# Reading the interface of a minibinder and a bacterial A/B barrel protein

Target, a bacterial stress-response A/B barrel domain-containing protein: MNLYHCMIELKSDAKALAFAAAVEQWIAPFQAAGHIMSWRLMRRKLRLGSQGHADFLLEIEVQDMAMLEAAFHAAGQADDAHARQYQIMHGMIATIETGLYRDFPDPERRERIALI

Starting minibinder, 70 residues: MDEQKVKEVMAEYVDPSDPEYAFSFKMFRRHRKEAEDSGLNPREAAILILVNVFMFDVFPGELEEFLRNQ

The two are predicted to dock like this:
């Protein structure tokens, strides 16, 4: 299981609820087509904290790198309506920082750990 | 890591004559050591770079600078 983790700062004129709607509209076709397992958008609760945190977290779950490729391929095949949804969302973003995370321990290792 | 295979995968998605192709390969080379240390194969490394460049636009200032100098 893999998680594409996005830390997002919005442009100063962007509205948080409008951004949430734009993210949902852009992501929904990927999930409906089976190119992602799940997603969630979270907003920072407190600004008091260490460095390196953003106002928003967008997390997109894919089973493996092949599923991530399928999502990317589908993005390149987007019709005008879906491309417009992307531009609406992308136009609200000032900065984005990304990382790819995997399950740890891996499912195979968790099974071996259970064997005594 | 086999750079020729990375180029071939990127060419499946981006026209090799586009400046964005050259930029994507530049980003791969900059992060090659990290990709190898993470155990990525050439296809996985190529796709991750392309996702960062095109889907999430992680390098916007660098891409703009690169395109201006083409």
């Amino acid at each position: 299981m893999n998680l594409y983790h996005c830390m997002i700062e919005l442009k100063s004129d962007a509205k948080a609820l409008a951004f949430a709607a734009a993210v949902e509209q852009w992501i929904a076709p990927f999930q409906a087509a089976g190119h992602i397992m799940s997603w969630r958008l979270m907003r920072r609760k407190l600004r008091l904290g260490s460095q390196g945190h953003a106002d928003f977290l967008l997390e997109i779950e894919v089973q493996d790198m092949a599923m991530l490729e399928a999502a990317f391929h589908a993005a390149g095949q987007a019709d005008d309506a879906h491309a417009r949804q992307y531009q609406i969302m992308h136009g609200m973003i000032a900065t984005i920082e990304t990382g790819l995370y995997r399950d740890f321990p891996d499912p195979e290792r968790r099974e071996r750990i259970a064997l005594i | 890591m086999d750079e020729q295979k990375v180029k071939e995968v990127m060419a499946e998605y981006v026209d090799p004559s586009d400046p964005e192709y050259a930029f994507s390969f530049k980003m791969f080379r900059r992060h090659r050591k990290e990709a190898e240390d993470s155990g990525l194969n050439p296809r996985e490394a190529a796709i991750l770079i392309l996702v960062n460049v095109f889907m999430f636009d992680v390098f916007p200032g660098e891409l703009e600078e690169f395109l201006r100098n083409q």

The site spans helices and strands of the target. Its helices supply nonpolar side chains such as Trp26, Phe30, Met65, Leu68 and Phe72, along with the more polar Glu69, Tyr86 and His90. Its strands supply Tyr4, Cys6, Ile60, Ile96 and Thr98. The binder meets this surface mainly through its third helix and the following loop, and all mutations are in the binder.

Nothing here is measured: the structures are computed, and each outcome reflects how a model judges the predicted interface.

## The third helix and the loop beyond it

Problem: Leu50, in the binder's third helix, rests against target Phe72. What does Leu50Tyr do to the starting design?

Solution: It is predicted to be severely damaging. The model cannot place this variant reliably, so there are no new contacts to inspect. Tyrosine's rigid ring and hydroxyl may not fit the space that leucine fills.

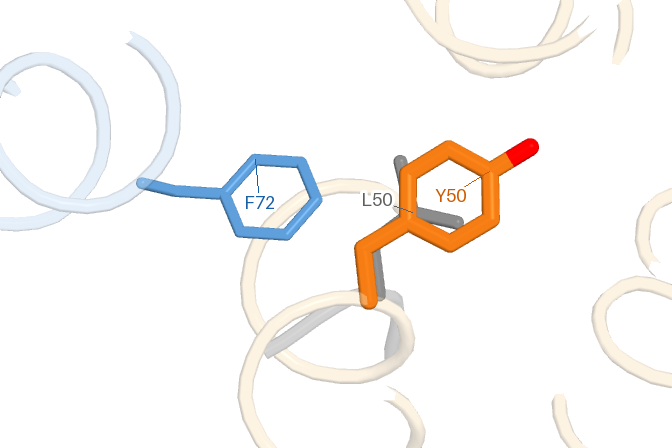
Leu50Tyr beside target Phe72, with the old side chain gray, the new one orange and target residues blue. Here and below, any dashes link polar atoms that lie close in one sampled model; only those that persist from model to model count as bonds in the text.

Problem: Asp57, in the binder's loop, lies against target His90 and hydrogen-bonds to it. How does Asp57Asn fare?

Solution: The variant is more likely to bind, by the model, and becomes the best design so far. Asn57 only grazes target Tyr86, His90 and Ile96, but backbone hydrogen bonds appear from binder Phe54 to Tyr86 and from binder Met55 to His90. Removing the charge may let the neighboring backbone settle against the target.

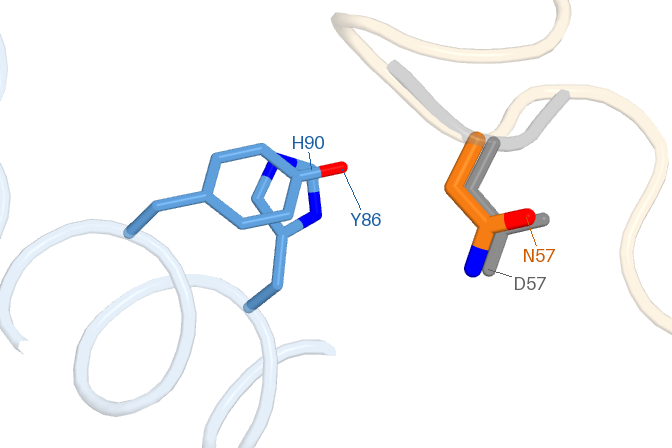
Asp57Asn with target Tyr86 and His90.

Problem: Met55, at the end of the third helix, nestles among target Trp26, Phe30, Ala71 and Phe72. Does Met55Phe suit this largely aromatic pocket?

Solution: The model makes this variant far less likely to bind. Phe55 keeps the aromatic partners and trades target Ala71 for Ala75. Binder Leu48 leaves target Leu100, while binder Phe56 loses target Trp26 and gains Thr98. A rigid ring probably cannot follow the pocket's shape as flexible methionine does.

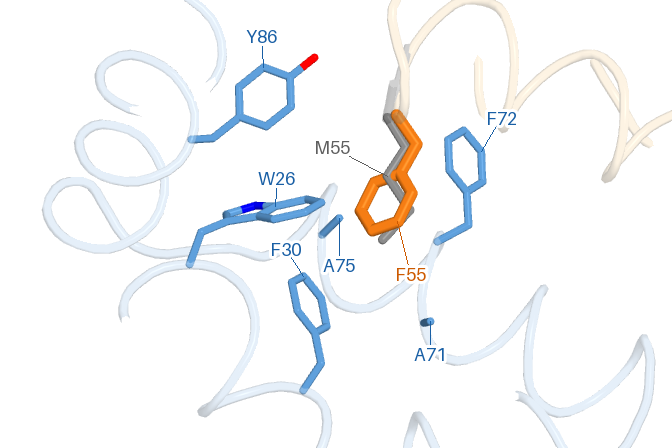
Met55Phe among target Trp26, Phe30, Ala71, Phe72 and Ala75.

Problem: Binder Met55 occupies that pocket, and Asn57 brushes target Tyr86, His90 and Ile96. What follows from Met55Thr/Asn57Ile?

Solution: The pair is predicted to be damaging. Of the pocket residues, Thr55 touches only Trp26, and its backbone keeps the bond to target Tyr86 but loses the one to His90. Ile57 leans on His90. An underfilled pocket is a plausible cause, although the effects of the two mutations cannot be separated.

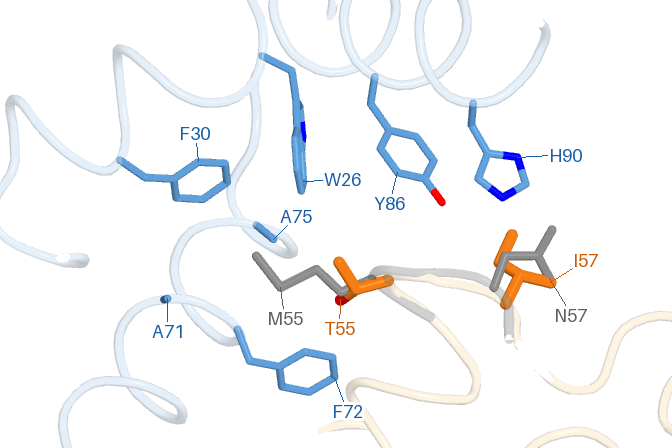
Met55Thr/Asn57Ile with target Trp26, Phe30, Phe72, Tyr86 and His90.

Problem: Binder Asn57 sits lightly by target Tyr86 and His90, while Pro60, in the fourth helix, has no consistent target partner. What is the effect of Asn57Gln/Pro60Lys?

Solution: This combination is predicted to be advantageous, and both mutations are carried forward. Gln57 lies against Tyr86 and His90 and hydrogen-bonds to Tyr86, which loses its bond to the binder's Met55 backbone. Lys60 finds no lasting contact. Glutamine's longer reach may explain the gain, but a contribution from Lys60 cannot be excluded.

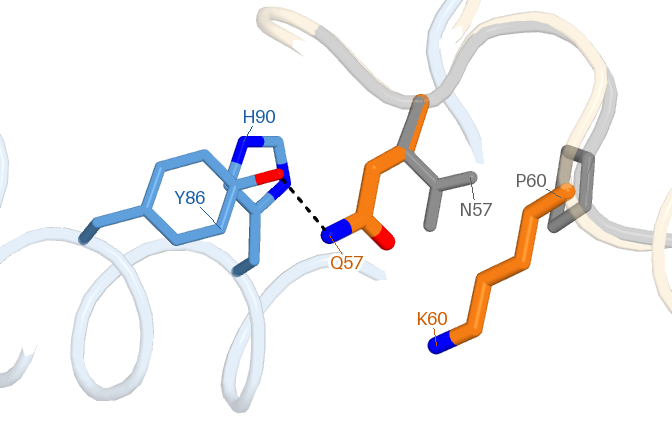
Asn57Gln/Pro60Lys with target Tyr86 and His90.

## The nonpolar face and its rim

Problem: In the best design so far, Met55 still contacts target Trp26, Phe30, Ala71 and Phe72. How does Met55Ile compare?

Solution: It is predicted to be tolerated, with no clear gain, so methionine stays. Ile55 retains Trp26 and Phe72, and its backbone bond moves from target His90 to Tyr86. A medium-sized aliphatic side chain seems sufficient. Binder Phe56 loses target Trp26 here too, so that loss alone is unlikely to explain the Met55Phe result.

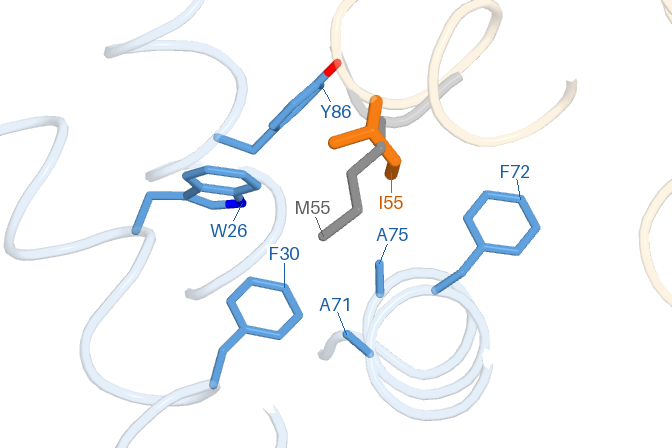
Met55Ile among target Trp26, Phe30, Ala71 and Phe72.

Problem: Val51, in the third helix, sits against target Tyr4, Leu68 and Phe72, one turn from Met55 in its pocket. What happens with Val51Ile/Met55Arg?

Solution: Binding becomes much less likely, by the model. Ile51 keeps valine's partners, but Arg55 lies against target Phe72 and Ala75, away from Trp26 and Phe30. Binder Phe54 also loses Phe72. The cost of bringing a charge to a nonpolar pocket is a likely cause, though the larger Ile51 may contribute.

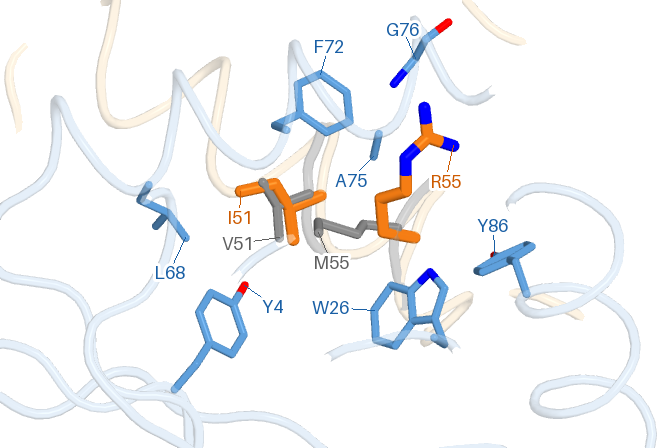
Val51Ile/Met55Arg with target Tyr4, Trp26, Leu68, Phe72 and Ala75.

Problem: Binder Val51 touches both the strand side of the site, at Tyr4, and the helix side, at Leu68 and Phe72. What does Val51Asp do?

Solution: The prediction is that it is heavily damaging. Asp51 stays against target Tyr4 and hydrogen-bonds to it, but gives up Leu68 and Phe72. The new bond probably cannot repay the lost packing and the cost of stripping water from a carboxylate.

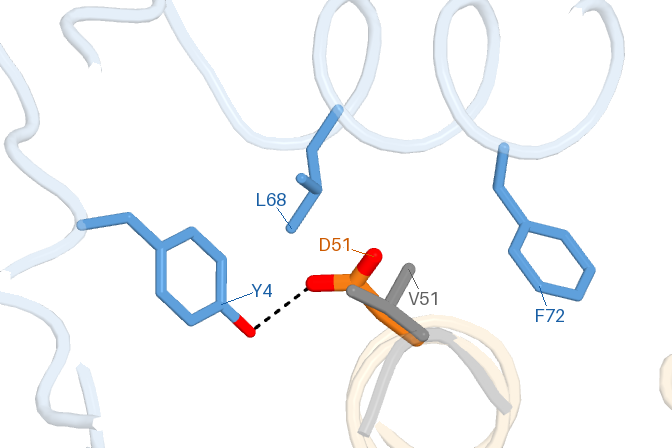
Val51Asp with target Tyr4, Leu68 and Phe72.

Problem: Glu44, early in the third helix, rests on target Met65. Does removing its charge through Glu44Gln matter?

Solution: By the model, the variant is about as likely to bind as before, and it is not adopted. Gln44 still rests on Met65, suggesting that this contact does not need a negative charge.

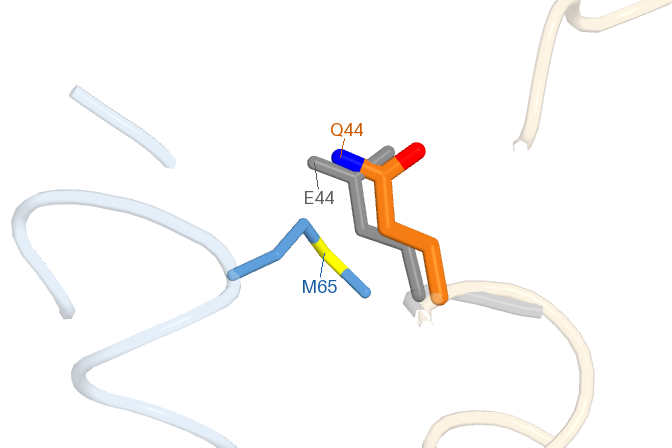
Glu44Gln beside target Met65.

Problem: Binder Phe54 lies against target Phe72, and its backbone hydrogen-bonds to target Tyr86. What comes of adding a hydroxyl with Phe54Tyr?

Solution: The mutation is predicted to be tolerated without offering an advantage, so Phe54 remains. Tyr54 preserves both interactions. The ring presumably does the packing, with room to spare for the hydroxyl.

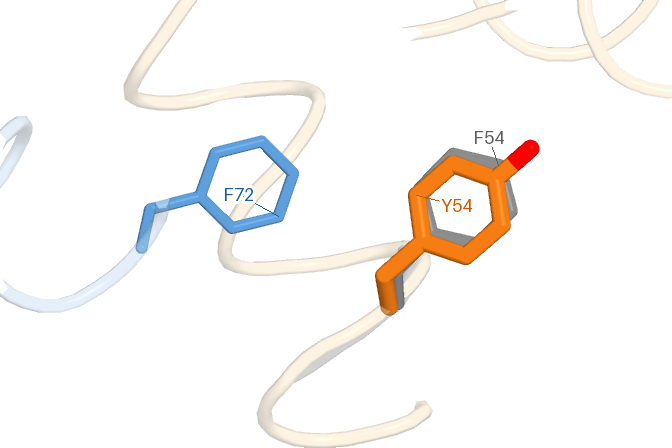
Phe54Tyr beside target Phe72.

Problem: Binder Val51 presents a short, branched side chain to target Tyr4, Leu68 and Phe72. How does the longer one of Val51Met fare?

Solution: This variant is less likely to bind, by the model. Met51 keeps the same partners, but binder Phe54 loses target Phe72, and binder Met55 shifts from target Ala71 to Ala75. The extra length appears to disturb its neighbors, so size may matter here as well as nonpolar character.

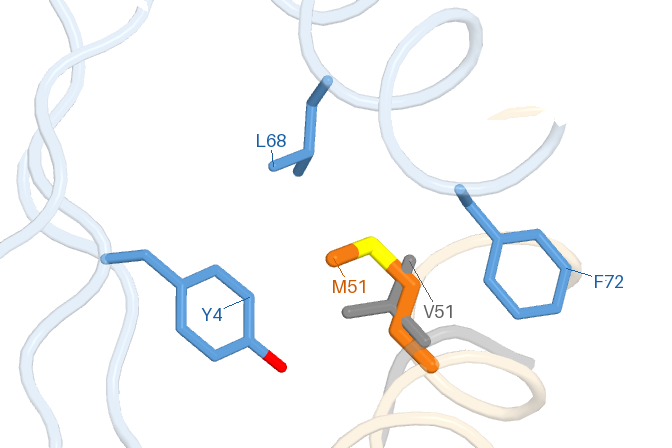
Val51Met with target Tyr4, Leu68 and Phe72.

## Around target Glu69

Problem: In the third helix, Arg43 forms a salt bridge with target Glu69, and Ile47 leans on the same residue. What is the result of Arg43Glu/Ile47Thr?

Solution: Together they are predicted to be strongly damaging. Both new side chains touch Glu69, but Glu43 puts one negative charge beside another. Turning attraction into repulsion is the likely problem, although the share due to Thr47 is unknown.

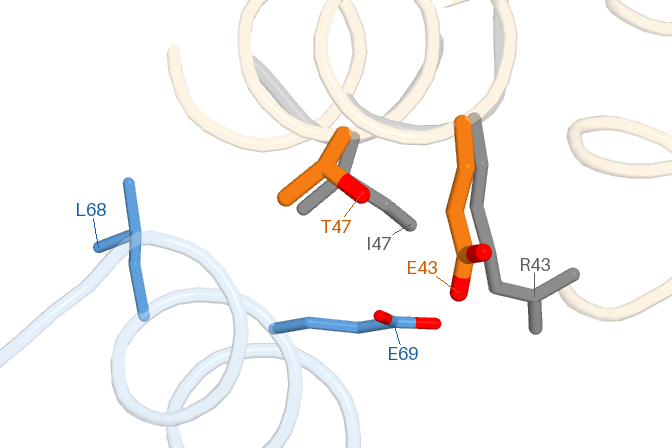
Arg43Glu/Ile47Thr with target Leu68 and Glu69.

Problem: Binder Ile47 contacts target Glu69, and Met55 fills the pocket by target Trp26 and Phe72. How does Ile47Lys/Met55Ile perform?

Solution: It is far less likely to bind, by the model, which finds no dependable arrangement for the complex. Since Met55Ile alone is tolerated, suspicion falls on Lys47 or on the combination. Position 47 may need isoleucine's compact packing more than it needs a positive charge near Glu69.

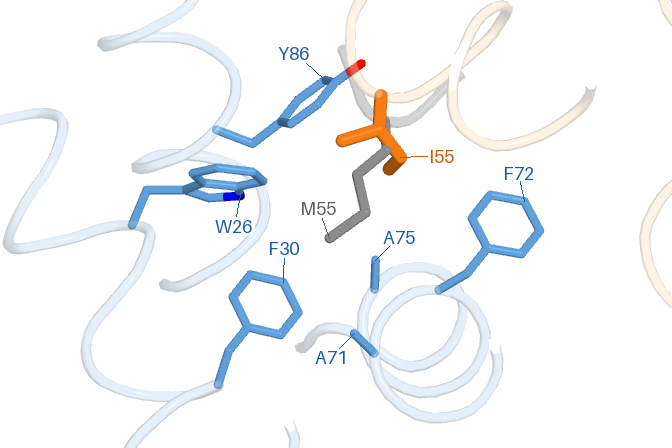
Met55Ile from Ile47Lys/Met55Ile, overlaid on the earlier design's pose, with target Trp26, Phe30, Ala71 and Phe72.

Problem: Binder Arg43 pairs with target Glu69. What does Arg43Asp do when Ile47 is left in place?

Solution: This single mutation is predicted to be very damaging. The binder's position becomes uncertain, so its contacts cannot be read. Aspartate cannot form the salt bridge and would probably repel Glu69, in keeping with the variant carrying Glu43.

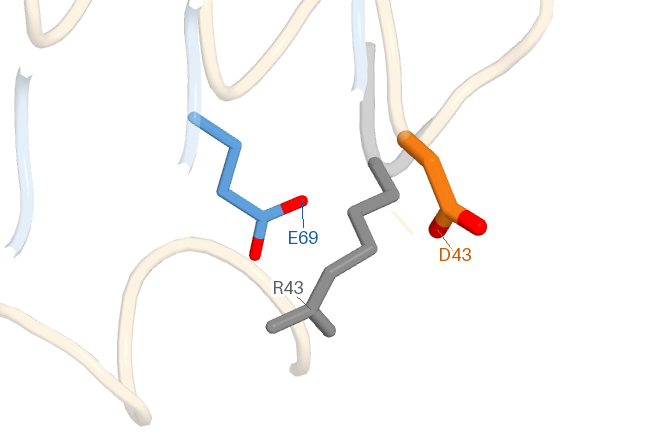
Arg43Asp beside target Glu69.

Problem: Binder Arg43 bridges to target Glu69, while Val58, in the loop, rests on target Thr98. What happens when Arg43Trp/Val58Phe makes both aromatic?

Solution: The modelled likelihood of binding drops sharply, and no trustworthy complex emerges. Tryptophan cannot replace arginine's charge, and phenylalanine may crowd the target's strands. Either mutation, or both, could be responsible.

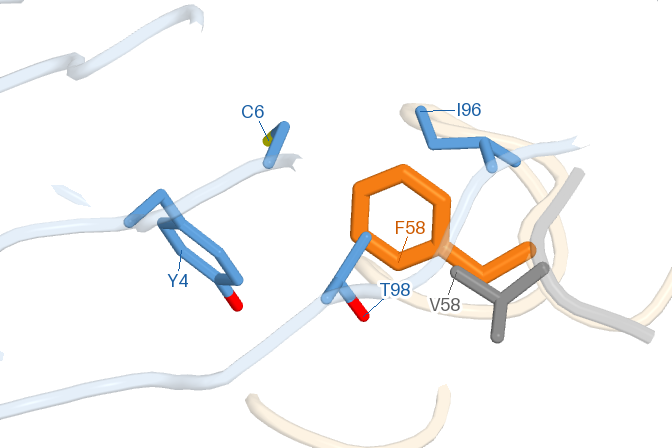
Val58Phe from Arg43Trp/Val58Phe, with target Tyr4, Cys6, Ile96 and Thr98.

## Target Met65 and the aromatic pockets

Problem: Binder Glu44 lies against target Met65. What is the effect of Glu44Asp, which keeps the charge on a shorter side chain?

Solution: It is predicted to be advantageous, and Asp44 joins the best design so far. The new residue still touches Met65, so the contacts do not explain the gain. A shorter side chain may simply fit this spot more comfortably.

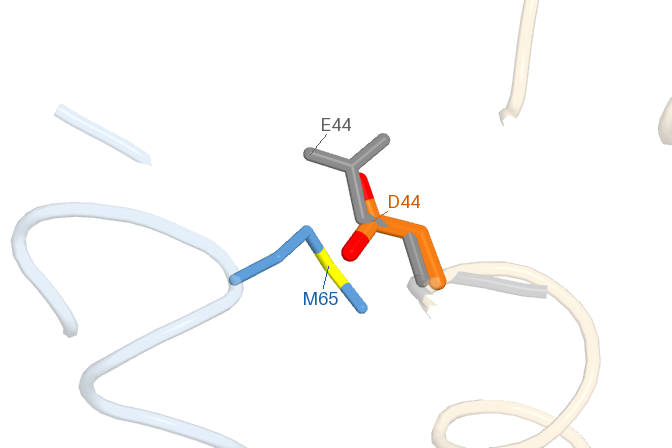
Glu44Asp beside target Met65.

Problem: Binder Leu50 touches target Phe72, and binder Phe56 reaches among target Tyr4, Cys6, Trp26, Ile60 and Ile96. How does Leu50Val/Phe56Tyr fare?

Solution: The pair is predicted to be severely damaging, and the model cannot settle on a bound position. Tyr56 may push a hydroxyl into a snug, mostly nonpolar pocket, while Val50 may fall short of Phe72. Neither mutation appears alone, so the cause stays open.

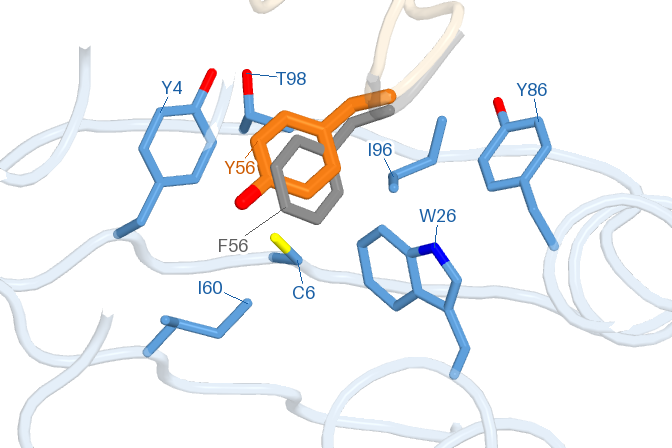
Phe56Tyr from Leu50Val/Phe56Tyr, with target Tyr4, Cys6, Trp26, Ile60 and Ile96.

Problem: Binder Asp44 now provides the contact with target Met65. What does Asp44Arg change?

Solution: By the model, binding is less likely, so aspartate stays. Arg44 still touches Met65, and binder Phe56 picks up target Thr98, neither of which accounts for the decline. With glutamate and glutamine comparable and aspartate ahead, a preference for shortness would fit, though the positive charge may also matter.

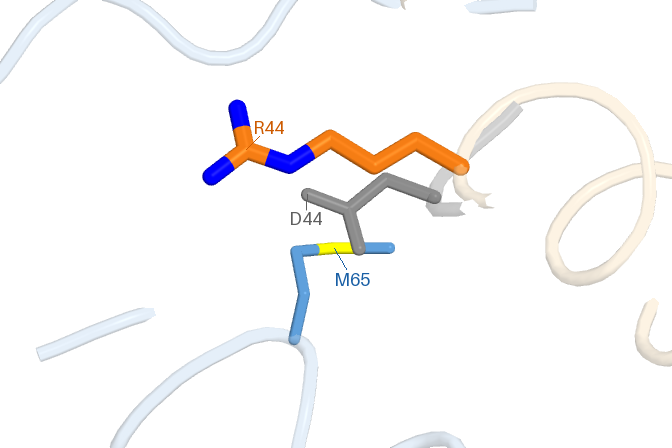
Asp44Arg beside target Met65.

Problem: With Asp44, Gln57 and Lys60 in the binder, Met55 still sits among target Trp26, Phe30, Ala71 and Phe72. How does Met55Phe behave in this setting?

Solution: Once again it is predicted to be highly damaging. Phe55 exchanges target Ala71 for Ala75, binder Phe56 exchanges target Trp26 for Thr98, and binder Leu48 gains target Tyr4 and Met65. The similar result in both settings suggests a mismatch between ring and pocket that added contacts elsewhere do not offset.

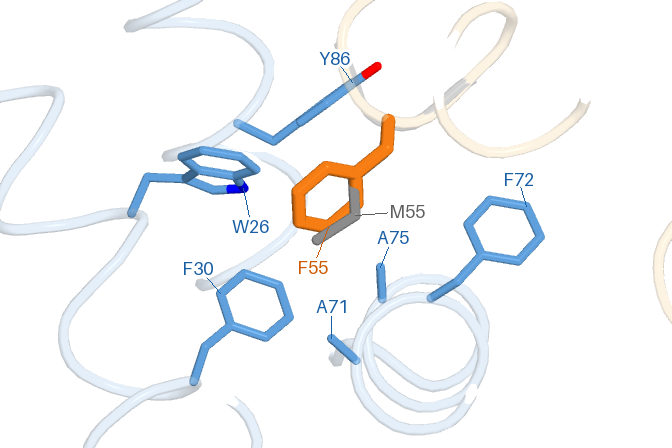
Met55Phe with target Trp26, Phe30, Ala71, Phe72 and Ala75.

## The whole interface

The best design overall carries Glu44Asp/Asp57Gln/Pro60Lys and, by the model, is far more likely to bind than the starting design. Its interface is predicted with confidence.

Final sequence: MDEQKVKEVMAEYVDPSDPEYAFSFKMFRRHRKEAEDSGLNPRDAAILILVNVFMFQVFKGELEEFLRNQ

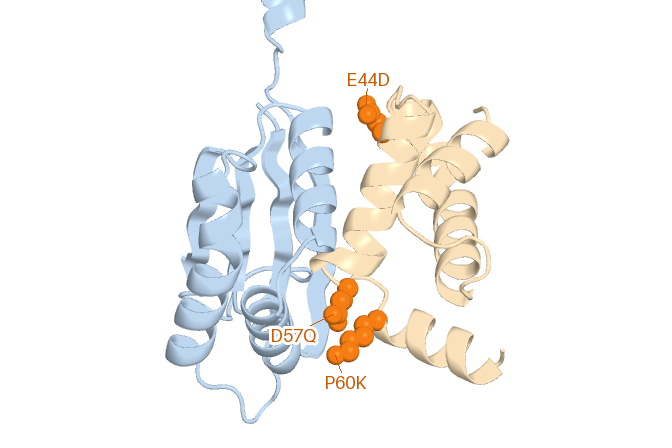
The final complex, with the target pale blue, the binder pale orange and side chains that differ from the start as orange spheres.

The predictions favor a closely fitted nonpolar face on the binder's third helix. Position 51 does best with compact valine against target Tyr4, Leu68 and Phe72. Position 55 takes methionine or isoleucine by target Trp26, and position 54 accepts phenylalanine or tyrosine. Ile47, Leu50, Phe56 and the loop's Val58 are worth keeping, although much of that evidence comes from paired mutations.

Around this face, the predictions favor Arg43 opposite target Glu69, a short aspartate at 44 beside target Met65, and a neutral amide at 57 near target Tyr86 and His90. Binder Tyr13 hydrogen-bonds to target Glu69, and binder Asn52 to target Tyr4 and Thr98, but no variant tests them. Binder Lys60 ends up near the like charge of target Lys11, and its own value is unclear.

The predictions argue against acidic residues at binder position 43, arginine at 44, charges at 47, 51 or 55, and extra bulk such as tyrosine at 50, methionine at 51 or phenylalanine at 55.